# Side-chain swaps in a minibinder against a bacterial cytotoxin

The target was a bacterial cytotoxin.

Target sequence: MKIIRSPRFDRAYKKLPNEIKELFKNKFRLFISSNMKHPSLRVKRIKGTKDIWEASIGMNYRFTFQKIESNVNLRVIGGHKVVEKP

Starting binder sequence: MKEKELEKEARRLFKKYKDADELVKAVVKLAKKLSKEDIAVLKVQYLFGIGLGKDPRPEKAQEALQEVIDEKRAQ

This is the structural model for those sequences.
């Protein structure tokens, strides 16, 4: 699993409160170690998209990603509205 | 090894080894002694703790750490 961060993801991540950055890092360790399969991540495909997925990090925050071959392309992180423009 | 100790070790190795190949060698040597969960702590530190700049070394380190995770998963 190669992790690719988009510029959009990086801009959104840098604006997060420090508490949420720590929450993300804790959940992303689980994402990596469980190959995105841990139930607490609630990984699911976003309705109306071809290959865009979401994962929960708690506190009404989530991130979106796309799986391309063996790569995970991180797209955006934020509140529940990220599902509207994933 | 506790999460914070692993994060400190990732940063220590990054500061010690200015050459990417030497950093990769050091993080792989450490990772082979660790669980997949602990290796993921190192990987996240290189991706999001250390690696939010333009330095290619943290990127190479996190890729090498994933290879060790994959090896342990296949055993």
């Amino acid at each position: 699993m190669k992790i690719i961060r988009s510029p959009r993801f990086d801009r959104a991540y840098k604006k997060l409160p420090n508490e949420i950055k720590e929450l993300f890092k804790n959940k992303f360790r689980l994402f990596i170690s469980s190959n995105m399969k841990h139930p607490s991540l609630r990984v699911k495909r976003i309705k109306g998209t071809k290959d865009i997925w979401e994962a929960s990090i708690g506190m009404n925050y989530r991130f979106t990603f796309q799986k391309i071959e063996s790569n995970v392309n991180l797209r955006v992180i934020g509140g529940h509205k990220v599902v509207e423009k994933p | 090894m506790k999460e914070k100790e692993l994060e400190k070790e990732a940063r220590r190795l990054f500061k010690k080894y200015k050459d990417a190949d030497e950093l990769v060698k050091a993080v792989v040597k450490l990772a082979k002694k660790l669980s997949k969960e602990d290796i993921a702590v190192l990987k996240v530190q290189y991706l999001f703790g250390i690696g939010l700049g333009k330095d290619p070394r943290p990127e190479k380190a996190q890729e090498a750490l994933q290879e060790v995770i994959d090896e342990k998963r296949a055993q």

All structures and binding outcomes here were predicted by computation, and none was measured.

## 1. K36I and L42I

With the binder swaps K36I and L42I, predicted binding was far stronger than at the start, making this design the current lead. On helix 3, K36 had only grazed target S33, whereas the branched, nonpolar I36 rested against it. Position 42 had no lasting target contact either way, and binder L52 lost its contact with target Y13. Closer packing at 36 may have helped, but neither swap was tested alone.

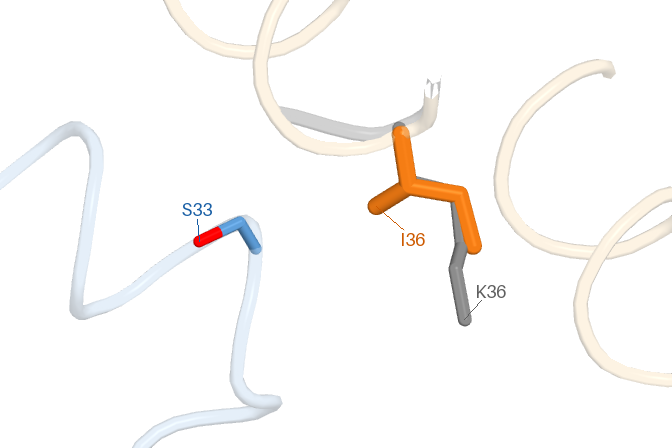
K36I beside target S33, with the old side chain in gray, the new one in orange and the target in blue. Here and below, any dashes link polar atoms that lie close in one sampled model; the description keeps to bonds found in a majority of the models.

## 2. E7W, K43V and G51A

Swapping in E7W, K43V and G51A lowered computed binding, so the lead stood. On helix 1, tryptophan gave up E7's salt bridge to target R29. On helix 3, V43 still touched target I32 but lacked lysine's amine for hydrogen bonding to the target M1 backbone. Loop residue A51 gained a backbone hydrogen bond to target R5, apparently too little compensation.

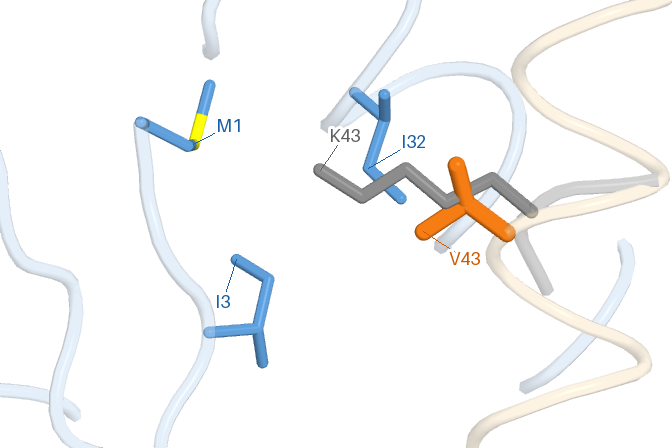
K43V with target M1, I3 and I32.

## 3. A40N, V41Q and R73N

The design with A40N, V41Q and R73N ranked far below the current lead. The small A40 had nestled against target R29, I32 and S33, which the polar asparagine only skimmed. Q41 added a hydrogen bond to target R29, but binder E7 lost its salt bridge there. On helix 4, the shorter N73 lost arginine's hydrogen bonds to the backbone of target I32 and S33. The whole patch seemed to loosen.

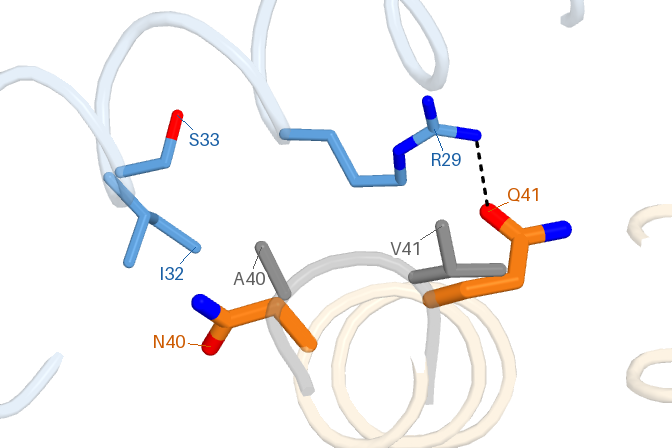
A40N and V41Q near target R29, I32 and S33.

## 4. Q45E, P56E and P58K

Together, Q45E, P56E and P58K were predicted to strengthen binding, and all three joined the lead. None of these positions held a stable target contact, before or after. However, binder loop residue L52 gained a backbone hydrogen bond to target R5 and settled against target D10 and Y13. Proline constrains the backbone, so removing two from helix 4 may have let the neighboring loop shift.

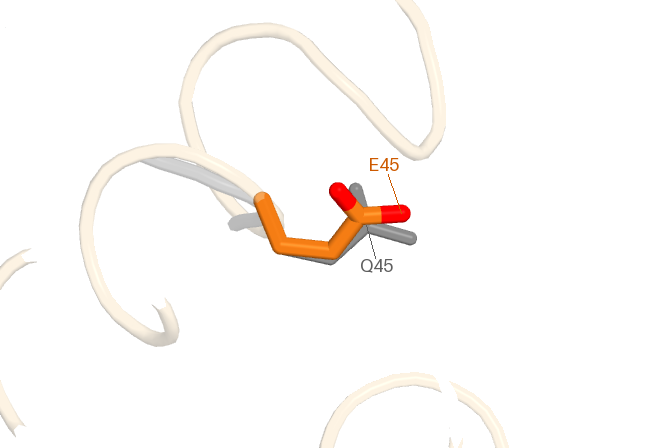
Q45E, with no target residue near enough to be drawn.

## 5. A40L and Y46F

Predicted binding was weaker with A40L and Y46F, which were dropped. Position 46 stayed off the interface. L40 kept alanine's contacts with target R29 and I32 and added S33, but binder E7 switched its salt bridge from target R29 to K25. Binder I36 also left target S33, and binder K43 lost its bond to target M1. Despite new salt bridges elsewhere, the extra bulk may have unsettled the fit.

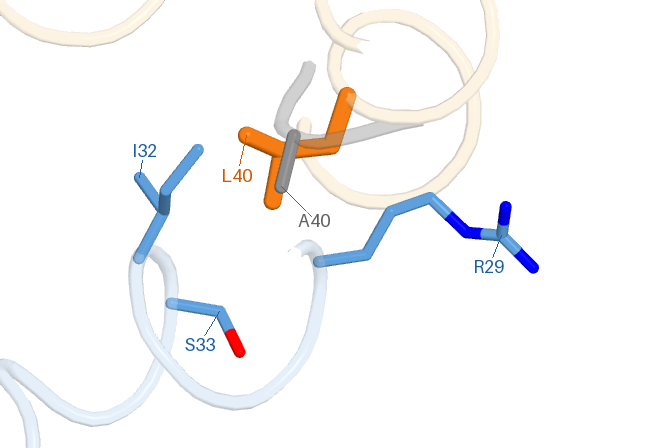
A40L against target R29, I32 and S33.

## 6. L47V, F48M and I69V

The combination of L47V, F48M and I69V scored below the current lead. On helix 3, F48 had sat among target R5, F9, Y13, F24, K25 and F28, a pocket rich in aromatic rings. Methionine lost K25 and F28, suggesting that a flexible chain filled it less well than a ring. V47 gained a backbone hydrogen bond to target R5, while V69 lost a faint contact with target I32.

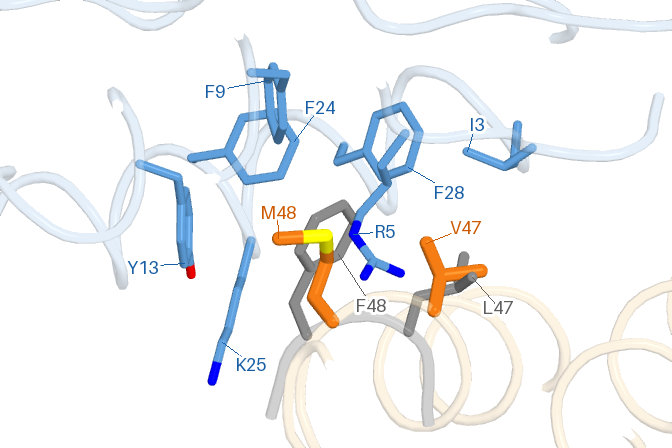
F48M and L47V among target I3, R5, F9, Y13, F24, K25 and F28.

## 7. F48L, L52K and R73L

After F48L, L52K and R73L, computed binding went down sharply. L48 reached only F24 in the target pocket. The charged K52 lost leucine's packing against target R5, D10, Y13 and K14, along with the backbone hydrogen bond. L73 could not replace arginine's bonds to the target backbone. With three sites stripped together, no single swap could be blamed.

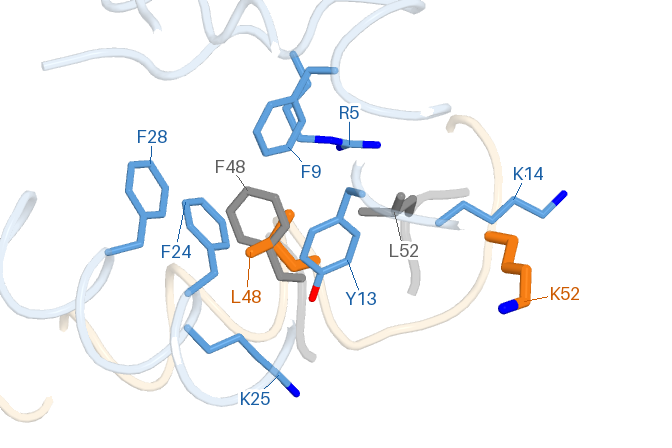
F48L and L52K with target R5, F9, Y13, K14, F24, K25 and F28.

## 8. V41Y, E63D and R73Y

V41Y, E63D and R73Y gave a design that ranked lower than the current lead. Y41 still lay against target R29, but binder E3 lost its salt bridge there. On helix 4, D63 kept the charge but lost the salt bridge to target K2, plausibly because aspartate is shorter. Y73 bonded to the backbone of target S33 but not I32.

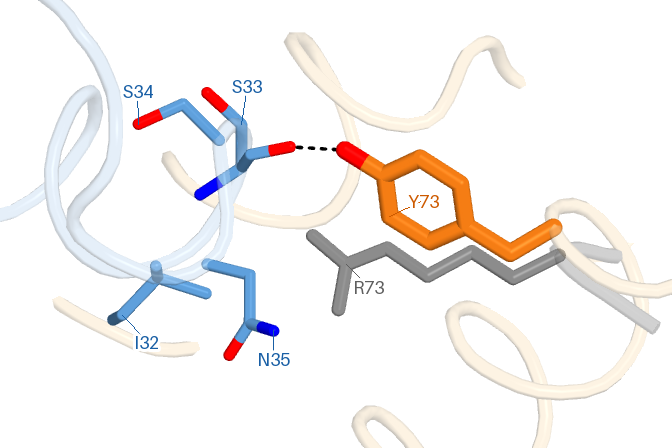
R73Y beside target I32, S33, S34 and N35.

## 9. E37M and E59H

E37M and E59H left predicted binding about the same and were not kept. M37 packed against target L30 and S33, where glutamate had only brushed S33, and H59 lost a marginal contact with target I3. Added contact did not by itself improve the design.

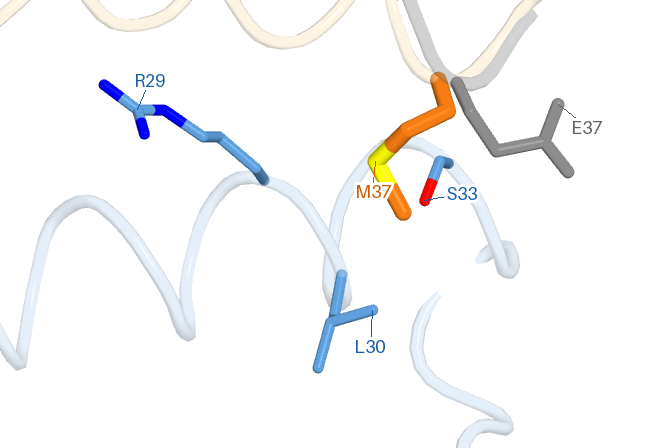
E37M near target R29, L30 and S33.

## 10. F48G and R73W

With F48G and R73W, the design scored far below the current lead. Glycine offered no side chain to the target's aromatic pocket, and W73 lost arginine's hydrogen bonds, merely grazing target M1. The binder sat differently on the target, consistent with F48 having anchored it.

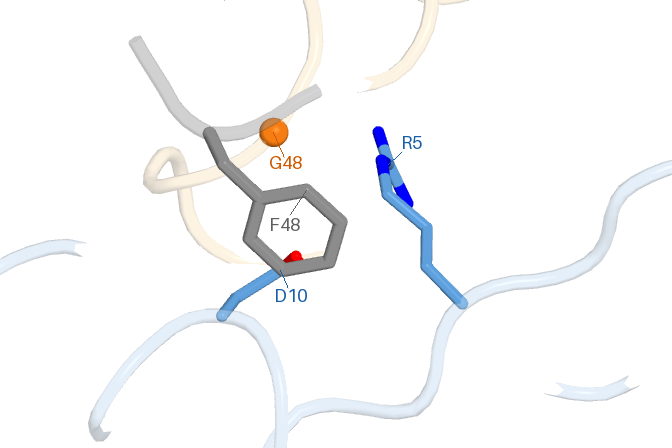
F48G near target R5 and D10, with the old binder overlaid on the new pose.

## 11. D38S, K43A and Q62D

Computed binding held roughly level after D38S, K43A and Q62D, leaving the lead unchanged. A43 lost the hydrogen bond to target M1 and most of its contact with target I32. S38 stayed off the interface, and D62 hardly reached target I3. With so little gained in exchange, the lysine's contacts appeared dispensable.

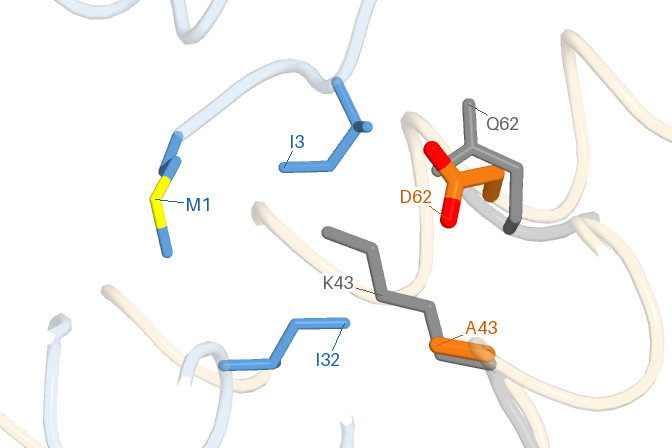
K43A and Q62D with target M1, I3 and I32.

## 12. I36L and L52I

The isomer swaps I36L and L52I were predicted to weaken binding. L36 kept only a light touch on target S33. I52 retained target R5, D10 and Y13 but lost K14. Since size and hydrophobicity hardly changed, side-chain branching probably mattered at one or both sites.

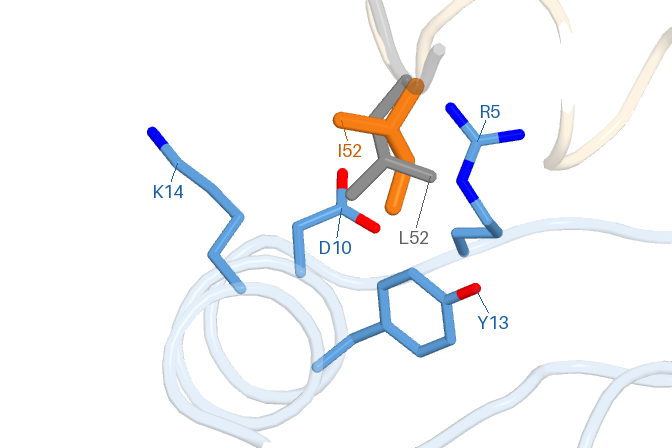
L52I beside target R5, D10, Y13 and K14.

## 13. K43Y, V44D and R73W

The design carrying K43Y, V44D and R73W ranked about even with the current lead and did not replace it. Y43 hydrogen bonded to the backbone of target I3 instead of M1 and lay against target I3, F28 and I32. D44 lost target K25 but formed a salt bridge with R29. W73 exchanged hydrogen bonds for packing along target S33, S34 and N35. Gains and losses may have canceled.

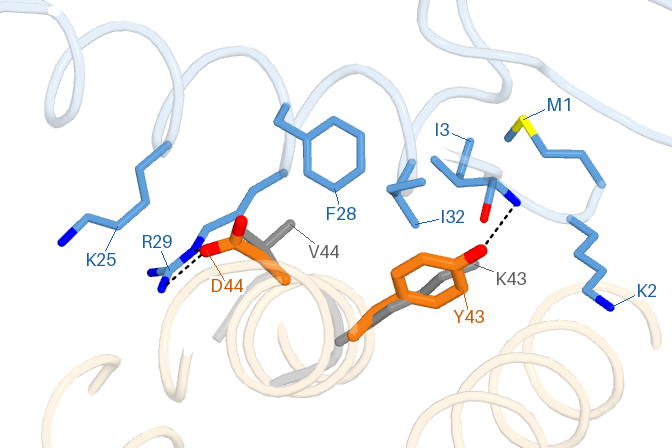
K43Y and V44D with target M1, K2, I3, K25, F28, R29 and I32.

## 14. V41M, F48Q and L52V

V41M, F48Q and L52V made predicted binding far weaker. The polar Q48 retained only target R5, the shorter V52 lost its hold, and the binder changed pose. M41 reached target K25 and F28 as well as R29, but this seemingly could not offset the losses at 48 and 52.

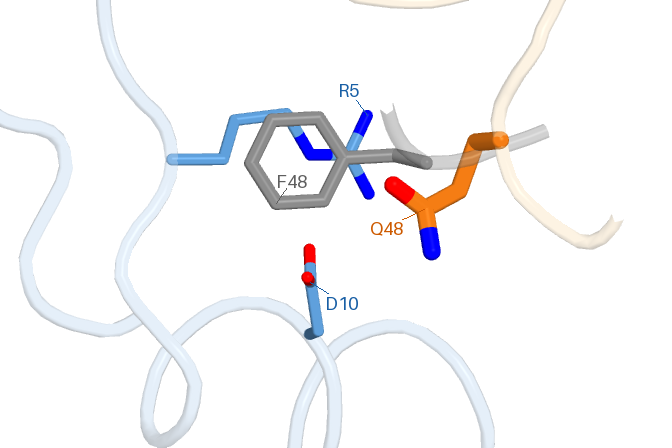
F48Q near target R5 and D10, with the old binder superimposed on the new pose.

## 15. L34R and A40L

Computed binding went down with L34R and A40L. Binder loop position 34 had no stable target contact in either form. As in design 5, binder E7, I36 and K43 lost their respective links to target R29, S33 and M1. The same rearrangement with a different partner swap pointed to A40L as the likely cause.

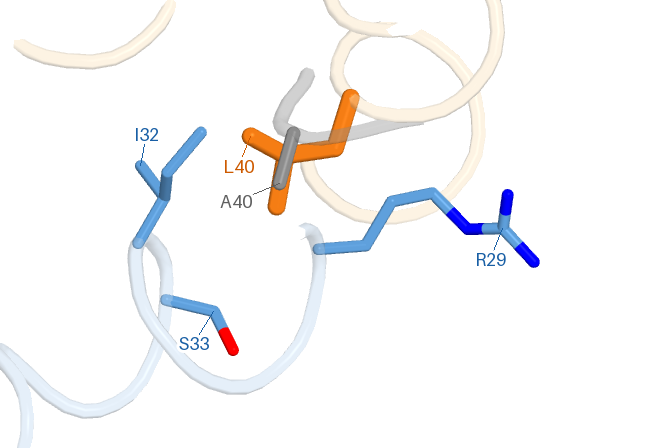
A40L with target R29, I32 and S33.

## 16. E3I, Q66A and R73I

E3I, Q66A and R73I made little difference to predicted binding and were not carried forward. I3 lost the salt bridge to target R29, A66 still touched target M1, and I73 lost arginine's hydrogen bonds. Binder Q62 gained a bond to the target I3 backbone, perhaps compensating. R73 therefore looked replaceable in some combinations.

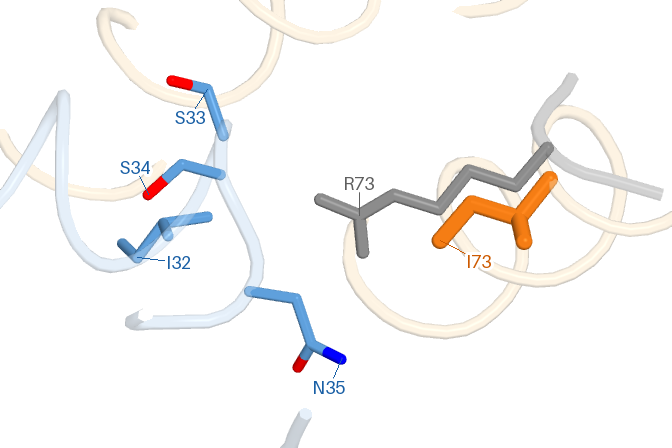
R73I near target I32, S33, S34 and N35.

## 17. E3D, D38S and I50L

With E3D, D38S and I50L, the design scored above the current lead and replaced it. D3 preserved the salt bridge to target R29, while helix 3 positions 38 and 50 had no persistent target contact before or after. The contacts did not explain the gain.

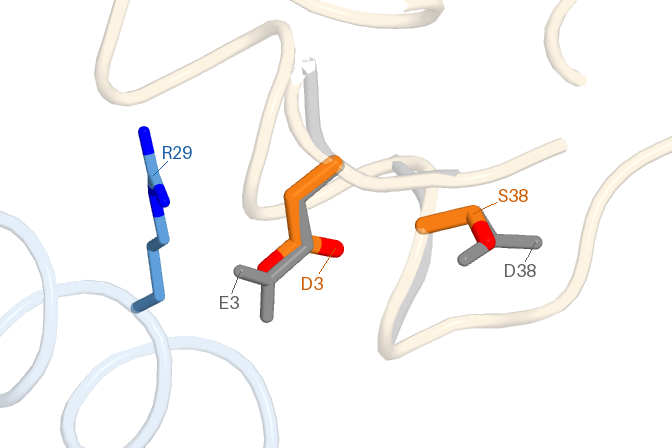
E3D and D38S, shown with target R29.

## What the predictions favored

Design 17 was the best overall, ranking far above the start with a confidently predicted interface. It carried E3D, K36I, D38S, L42I, Q45E, I50L, P56E and P58K.

Final binder sequence: MKDKELEKEARRLFKKYKDADELVKAVVKLAKKLSIESIAVIKVEYLFGLGLGKDERKEKAQEALQEVIDEKRAQ

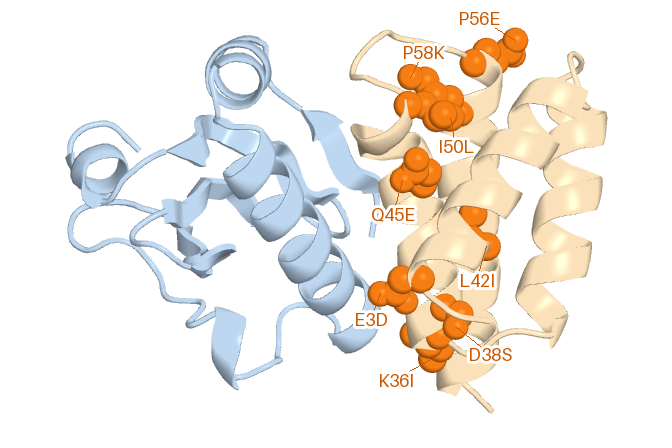
The final complex, with the target pale blue, the binder pale orange and side chains changed from the start as orange spheres.

The predictions favored a nonpolar binder face built around an aromatic F48, seated among target F9, Y13, F24 and F28. It was supported by leucine at 52 against target Y13 and K14, a small alanine at 40, and isoleucine at 36 beside target S33. Around this face, the best design kept acidic residues at 3 and 7 for target R29, and glutamate at 63 for target K2. Binder positions 43, 44 and 73 tolerated some changes, and gains also came with swaps outside the contact surface.

Because swaps always came in groups, these preferences remained inferences. The predictions argued against replacing the ring at 48 with a smaller or polar side chain, enlarging residue 40, or changing the shape or charge of L52.